Substitutions in an antibody Fv against a Hyphomicrobiales transcriptional regulator

The target is a transcriptional regulatory protein from Hyphomicrobiales, possibly a single domain of it: MVKDTIERDMEIENCPIRNILDRVGDKWSVLIISMLADEPRRFNELKRMIGDITQRVLTSTLRKLEADGLISRHVEPSSPPKVTYALTDLGRDLLETLKPLIIWAKDNFDDILLSRSQFEG

The starting binder is an antibody Fv: VH: QVQLVESGGGVVQPGRSLRLSCAASGFTFSKRRMHWVRQAPGKGLEWVAVITTRLINTYYTDSVKGRFTISRDNSKNTLYLQMNTLRAEDTAVYYCARDLSVSPVSPKKAMDVWGKGTTVTVSS VL: DIQMTQSPSSLSASVGDRVTITCRASQSISDFLNWYQQKPGKAPKLLIYAASSLQSGVPSRFSGSGSGTDFTLTISSLQPEDFATYYCQQSYTNILTFGGGTKVEIK

The two are predicted to dock like this:
């Protein structure tokens, strides 16, 4: 008997490669991880550093990164409460794994742009 | 029982090299960040370096960058500090220390187990 | 690097005294602060992590408080075994730093 569609769907959801591609394919996730490389940052600090991200997108992206264990959220019990985001060791390992890809992209971007400009479809 | 034992200290001339070792036992070494901390005679503690669990990330205090290399061999449960181009100000007791964190997503960042230290003396 | 300034550098106190040691960071470090105790000729011992969390096996007379830039270690009733040097240490950035230490001596 062929396995049910449900089992196939669960295998897709549990695929490590697909799950990590959801993070590395999201430019906001990679940018946030990069901004946290040297020190923890507050929400408004991250928003200012990235520049072109909306508050809604930053909020949802931070939640996804926290849920995956790539960042941690720290609340100071002050008045008003202060929230700080920090890169976890897992998040830092991911960033180091991505650096060769980022370098490759930077080194080849002009060639890619040239190819795009010459493409007729 | 959890134990860290440093070795490799000694008396050396400036400009020479030493390699410190720290043998770990009683815990899962590969899951813990490891640190080196030093203390010059009559002085306070100075953090030297850290290595993460996956060997990808190392960080150093500014005064040792480019001269010291922290490394680990998880198959031997051993932490290393390669110290090149030694200077008089590197004279200290060097401690190996285990990070409190057992998980790469844990927020705990403290040194909960320390070795007895090994003494490095750099003099002419 | 984040500078950690401890006050006082030394103090004299009697058994039973309440002792307060302060630590100031050169920038906000949230609650990324630890406290250590060191006796002469011995390795340091972790007392407090995350500003206020008591390490397992540490007596309840030790407590930590603070966040941001200003932190306090308190010993509610000093015991003979508490005469030692105390260090704060930040873990906010990838480069960790210790305070200069506070020596607690018998009065």
């Amino acid at each position: 008997m062929v396995k049910d569609t449900i089992e196939r769907d669960m295998e897709i959801e549990n695929c490590p490669i697909r799950n990590i591609l959801d993070r590395v394919g999201d430019k906001w996730s990679v940018l946030i991880i990069s901004m946290l490389a040297d020190e923890p940052r507050r929400f408004n600090e991250l928003k200012r550093m990235i520049g072109d991200i909306t508050q809604r997108v930053l909020t949802s992206t931070l939640r996804k990164l926290e849920a995956d264990g790539l960042i941690s959220r720290h609340v100071e019990p002050s008045s008003p409460p202060k929230v700080t985001y920090a890169l976890t060791d897992l998040g830092r390992d991911l960033l180091e794994t991505l650096k060769p890809l980022i370098i490759w992209a930077k080194d080849n971007f002009d060639d890619i742009l040239l190819s795009r400009s010459q493409f007729e479809g | 029982q959890v134990q860290l034992v440093e070795s490799g200290g000694g008396v050396v001339q400036p400009g020479r090299s030493l390699r410190l070792s720290c043998a770990a036992s009683g815990f899962t070494f590969s899951k813990r960040r490891m640190h080196w901390v030093r203390q010059a005679p009559g002085k306070g503690l100075e953090w030297v370096a850290v290595i993460t669990t996956r060997l990808i990330n190392t960080y150093y205090t500014d005064s040792v960058k480019g001269r010291f290399t922290i490394s680990r061999d998880n198959s031997k449960n051993t932490l290393y500090l390669q110290m090149n181009t030694l200077r008089a100000e590197d004279t200290a007791v060097y401690y190996c220390a285990r990070d409190l964190s057992v998980s790469p997503v844990s927020p705990k960042k403290a040194m909960d187990v320390w070795g007895k230290g090994t003494t490095v003396t750099v003099s002419s | 690097d984040i500078q950690m300034t401890q006050s006082p550098s030394s103090l004299s106190a009697s058994v039973g005294d309440r002792v307060t040691i302060t630590c100031r960071a050169s920038q906000s470090i949230s609650d990324f602060l630890n406290w250590y105790q060191q006796k002469p000729g011995k390795a340091p011992k972790l007392l407090i992590y995350a500003a206020s969390s008591l390490q397992s096996g540490v007596p309840s007379r030790f407590s930590g408080s603070g966040s941001g830039t200003d932190f306090t270690l308190t010993i509610s009733s000093l015991q003979p075994e508490d005469f030692a040097t105390y260090y704060c240490q930040q873990s906010y950035t990838n480069i960790l730093t210790f305070g200069g230490g506070t020596k607690v001596e018998i009065k």

The site includes a helical stretch bearing Asp89, Leu90, Arg92, Asp93 and Glu96, a strand surface around His74 and Glu76, and a loop around Pro40. VH meets the helix and reaches His74, while VL lies mainly over the loop and strand. Binder residues are marked VH or VL and numbered sequentially along each chain; unmarked residues belong to the target. All structures and binding effects here are computed, and none has been tested experimentally.

1. The first candidate is VH V105Y, replacing a CDR-H3 valine that rests against Gly69 and Leu90. Compared with the running best, the starting design, it is predicted to reduce affinity. The variant cannot be placed reliably, but a tyrosine ring may be too bulky here.

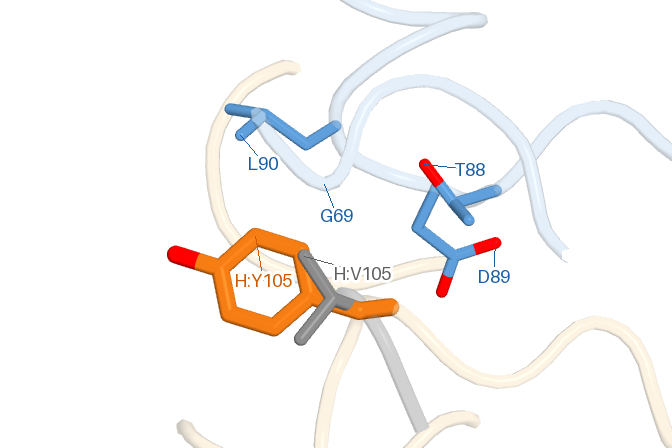
VH V105Y near Gly69, Asp89 and Leu90, with the old side chain gray, the new one orange and target residues blue. These views use one predicted model apiece and draw its polar contacts as dashes; the text follows the consensus of the predictions, so the two can differ.

2. VL S28R changes a CDR-L1 serine that grazes Arg42 and Glu76. With this substitution, predicted binding weakens. No dependable arrangement emerges, so repulsion from Arg42 is only a possible cause.

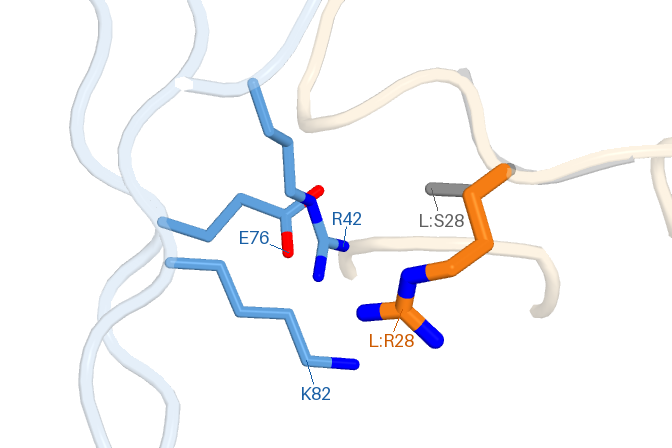
VL S28R laid onto the earlier pose, beside Arg42, Glu76 and Lys82.

3. Next comes VH R54F + VH M111L + VL T93S. VH Arg54 forms a salt bridge with Asp93, VH Met111 has no stable target contact, and VL Thr93 brushes Asp38 and Glu39. For this variant, computed affinity declines. Its placement is uncertain, and although the lost bridge is a suspect, this candidate cannot separate the substitutions.

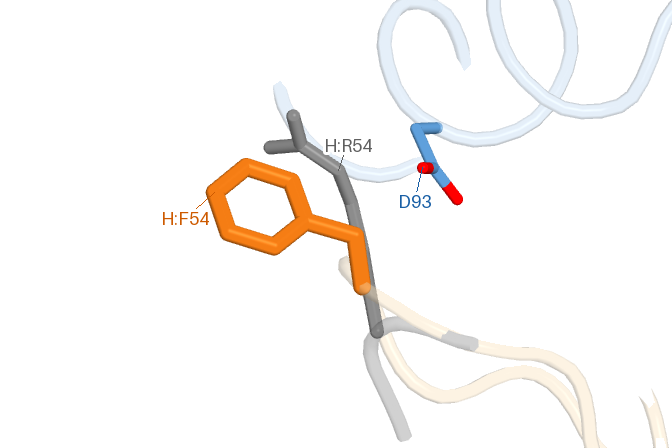
VH R54F laid onto the earlier pose, beside Asp93.

4. VH R33A + VL N94G alters a CDR-H1 arginine that pairs with Asp89 and a CDR-L3 asparagine that hydrogen-bonds to Arg92 and the Ala37 backbone. If these substitutions were made, binding would be expected to suffer. The complex is poorly defined; losing either polar side chain could be responsible.

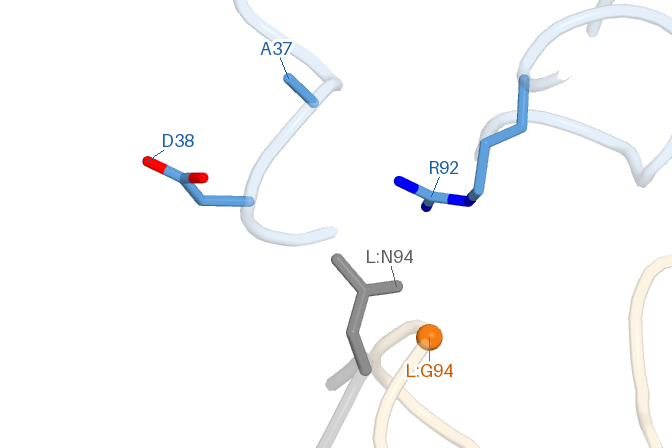
VL N94G with Ala37, Asp38 and Arg92.

5. VH Y59H is tried at a CDR-H2 tyrosine that lies against Arg92 and hydrogen-bonds to it. Binding holds steady, per the model, and the tyrosine stays. Histidine only skims Arg92, suggesting that the original contact contributes little.

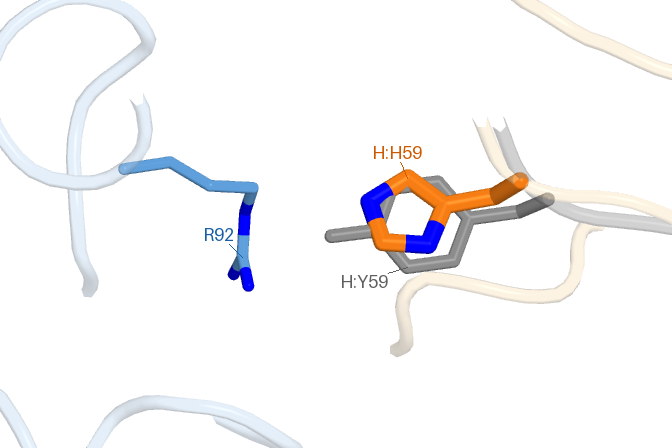
VH Y59H beside Arg92.

6. VH R54F now comes alone, replacing the CDR-H2 arginine paired with Asp93. In this variant, the binder's predicted hold is weaker, so the substitution is unfavorable by itself. No reliable structure results, but phenylalanine plausibly suits this acidic patch less than a positive side chain does.

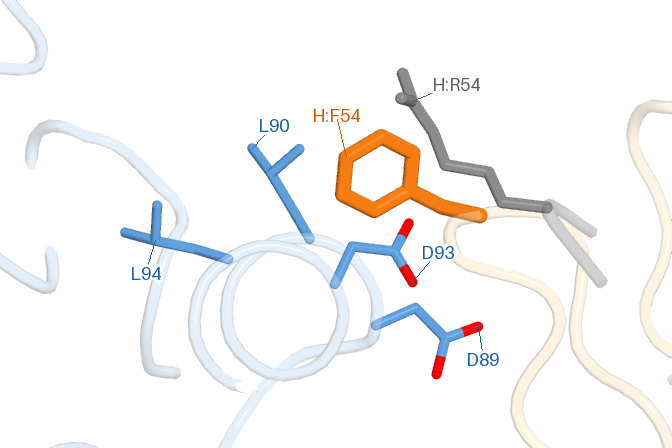
VH R54F laid onto the earlier pose, near Asp89, Leu90, Asp93 and Leu94.

7. VH P104R changes a CDR-H3 proline that touches Leu90 and makes backbone-to-backbone hydrogen bonds with Asp89 and Leu90. Compared with the running best, it is predicted to enhance affinity, and it is carried forward. Arginine keeps those contacts and adds a salt bridge to Asp93, which probably outweighs the lost packing of VH Arg33 against Asp89.

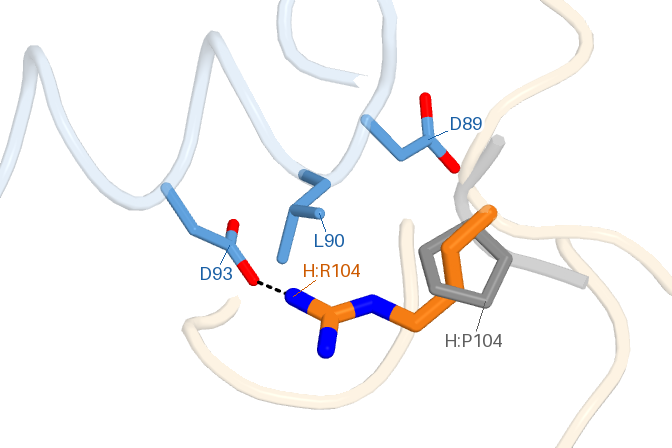
VH P104R with Asp89, Leu90 and Asp93.

8. VL S30R replaces a CDR-L1 serine resting against Glu76. With this substitution, modeled binding weakens sharply, and the binder finds no convincing position. Opposite charge evidently is not enough; crowding or nearby Arg42 may interfere.

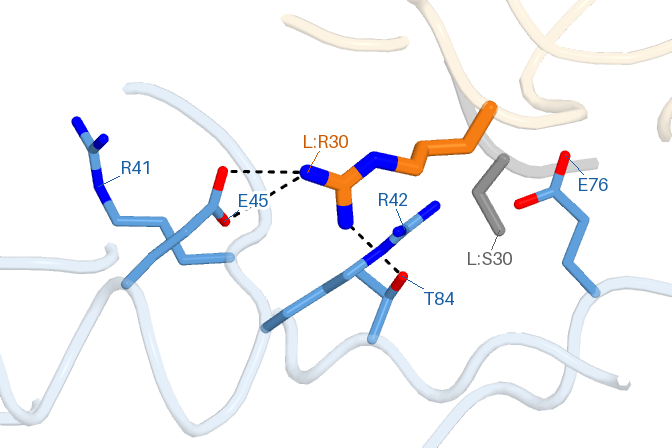
VL S30R among Arg41, Arg42, Glu45 and Glu76.

9. VL Y92F alters a CDR-L3 tyrosine that covers Glu39 and Pro40 and hydrogen-bonds to the Pro40 backbone. For this variant, predicted affinity improves, making it the running best. Phenylalanine keeps the packing without the hydrogen bond. Perhaps that bond does not repay the cost of stripping water from the hydroxyl.

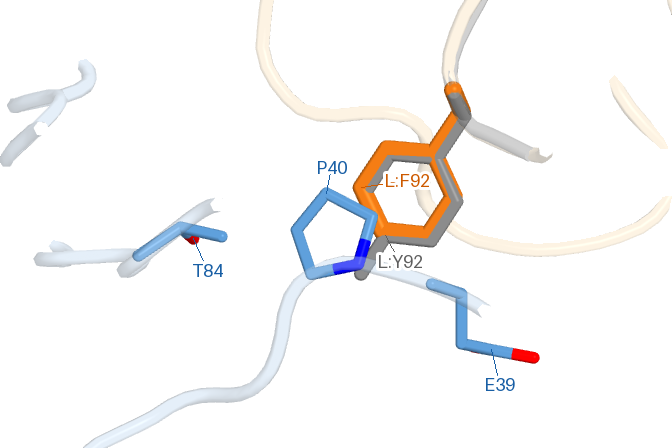
VL Y92F with Glu39, Pro40 and Thr84.

10. VL F32V replaces a CDR-L1 ring lying against Pro40 and His74. If it were made, binding would be expected to weaken. Valine scarcely reaches His74, and although contacts elsewhere are both gained and lost, the missing aromatic surface is the likely cause.

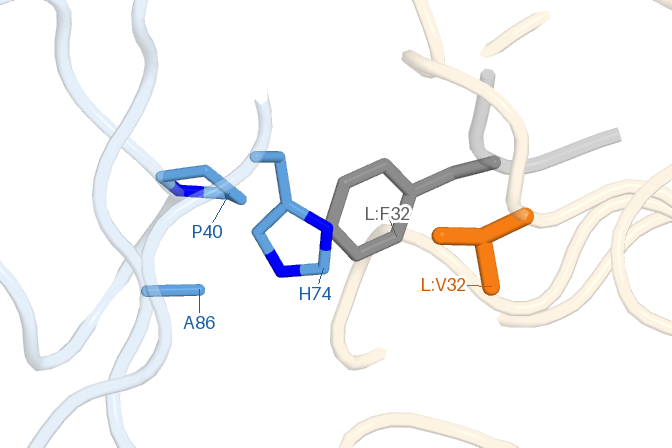
VL F32V with Pro40, His74 and Ala86.

11. VH P107S + VL T93S is tried, changing a CDR-H3 proline against Ser72, His74 and Ala86, and a CDR-L3 threonine grazing Asp38 and Glu39. Binding holds steady, per the model, and neither is kept. VH Ser107 hydrogen-bonds to Ser72 and His74, and VH Ser106 gains a backbone bond to Asp89, but VH Tyr59 loses its packing with Arg92. Gains and losses may cancel.

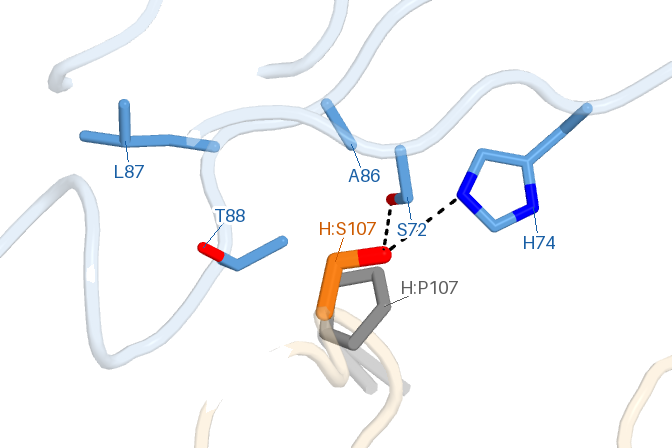
VH P107S near Ser72, His74 and Ala86.

12. VH R54K + VH P107A changes that same proline and an arginine that by now only brushes Asp93. In this variant, the computed hold is stronger, and both are carried forward. VH Lys54 remains marginal, and VH Ala107 touches just Ala86. VH Ser106 gains the backbone bond to Asp89 and VL Phe32 reaches Ala86, while VH Arg104 loses packing with Leu90. The loop may settle better, but neither substitution can take sole credit.

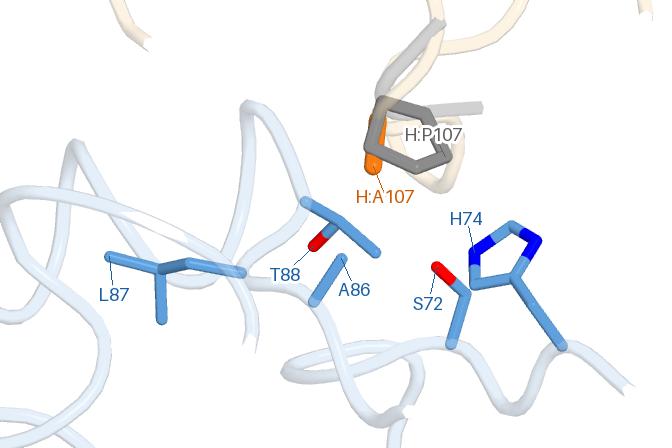
VH P107A near Ser72, His74 and Ala86.

13. VL D31I replaces a CDR-L1 aspartate with no persistent target contact. Compared with the running best, it is predicted to reduce affinity greatly. The complex becomes uncertain, and direct contacts do not explain why; the aspartate might support the loop's shape.

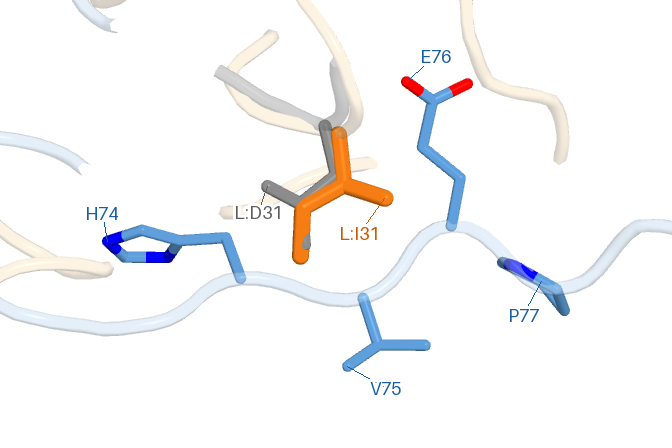
VL D31I laid onto the earlier pose, near His74, Val75, Glu76 and Pro77.

14. VH N57Y changes a CDR-H2 asparagine lying against Arg92. With this substitution, predicted binding weakens. Tyrosine instead meets Leu95 and Glu96, and VH Thr52 also engages Glu96. However, VH Tyr59 leaves Arg92, VH Leu55 leaves Asp93, and VH Arg33 approaches the like-charged Arg92. The larger ring seems to shift the interface unfavorably.

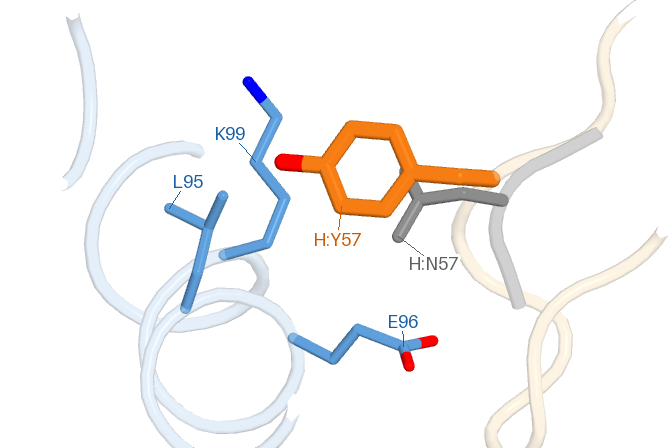
VH N57Y near Leu95, Glu96 and Lys99, with the old binder laid onto the new pose.

15. VH I56D + VH V105L + VH A107S changes an isoleucine without lasting target contact, a valine against Gly69 and an alanine against Ala86. For this variant, modeled affinity improves, and it becomes the running best. VH Leu105 spans Gly69 and Leu90, and VH Ser107 hydrogen-bonds to Ser72 and the Leu87 backbone. VH Asp56 stays unengaged, and VH Asn57 loses packing with Arg92. Fuller aliphatic packing and the new hydrogen bonds may both help, though their shares are unknown.

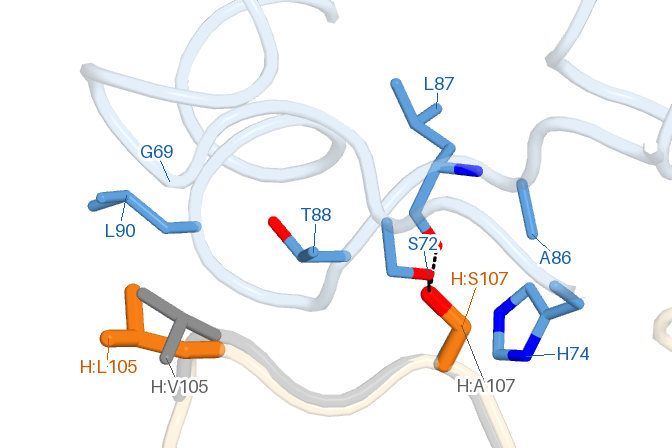
VH V105L + VH A107S with Gly69, Ser72, Leu87 and Leu90.

16. VH S106K replaces the CDR-H3 serine whose backbone bonds to that of Asp89. If it were made, binding would be expected to suffer severely. Lysine makes no stable contact, and VL Ser28 loses its hydrogen bond to Arg42. A long side chain probably disturbs the loop geometry that backbone pairing requires.

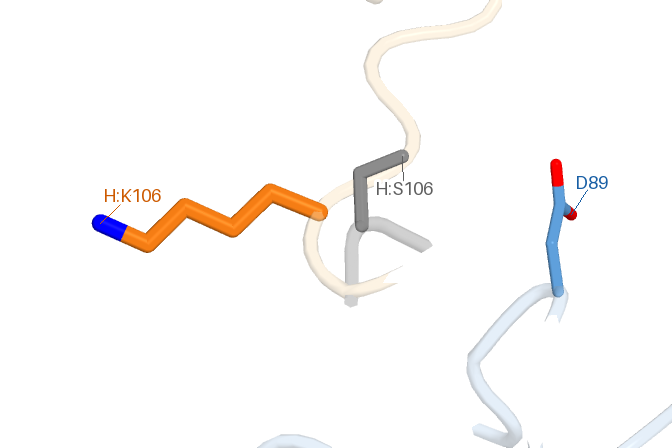
VH S106K beside Asp89.

17. VH L55F + VH S107Q + VL F32T is tried, changing a leucine against Asp93, the serine bonded to Ser72 and Leu87, and the ring against Pro40 and His74. Binding drops steeply, per the model. VH Phe55 adds contact with Glu96, and VH Gln107 meets His74 and keeps the Leu87 bond. However, VL Thr32 disengages and, among other shifts, VH Ser106 loses its Asp89 bond. These losses echo candidates 10 and 16, though no single cause is isolated.

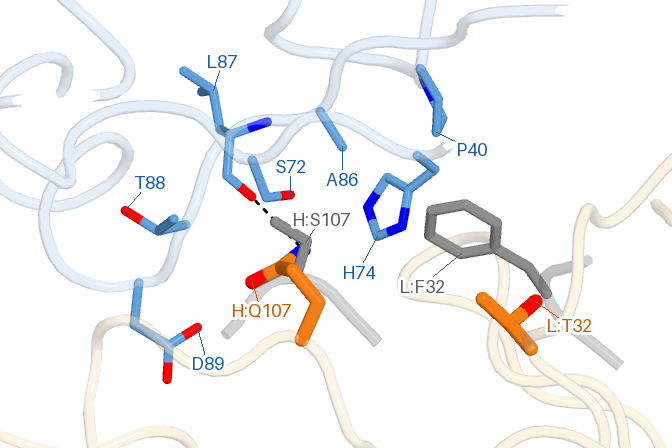
VH S107Q + VL F32T with Pro40, Ser72, His74, Leu87 and Asp89.

The best design overall is candidate 15, predicted to bind far better than the start, with a confidently modeled interface. It carries VH R54K + VH I56D + VH P104R + VH V105L + VH P107S + VL Y92F.

Its sequence is: VH: QVQLVESGGGVVQPGRSLRLSCAASGFTFSKRRMHWVRQAPGKGLEWVAVITTKLDNTYYTDSVKGRFTISRDNSKNTLYLQMNTLRAEDTAVYYCARDLSVSRLSSKKAMDVWGKGTTVTVSS VL: DIQMTQSPSSLSASVGDRVTITCRASQSISDFLNWYQQKPGKAPKLLIYAASSLQSGVPSRFSGSGSGTDFTLTISSLQPEDFATYYCQQSFTNILTFGGGTKVEIK

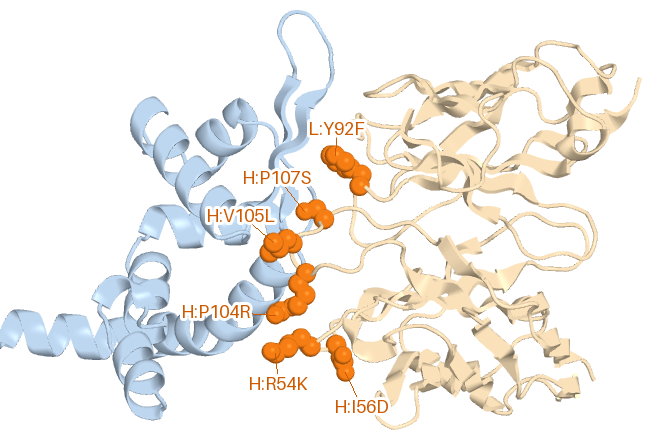
The final complex, with the target pale blue, the binder pale orange and side chains that differ from the start as orange spheres.

The predictions favor positive side chains facing the acidic helix, with VH Arg33 at Asp89, VH Arg104 at Asp93, and lysine or arginine at VH position 54. They also favor a CDR-H3 that pairs its backbone with Asp89 and Leu90, with a small VH Ser106, an aliphatic VH Leu105 and a small residue such as serine at VH position 107. Around Pro40 and His74, they favor the aromatic surfaces of VL Phe32 and VL Phe92, the latter without a hydroxyl. VL Asn94 retains its hydrogen bonds to Ala37 and Arg92, though its separate contribution is unknown.

The predictions disfavor the aromatic replacements tried at VH positions 54, 57 and 105, a smaller residue at VL position 32, and isoleucine in place of VL Asp31. Positive charge is favored only where it fits, since arginine at VL position 28 or 30 and lysine at VH position 106 all weaken predicted binding.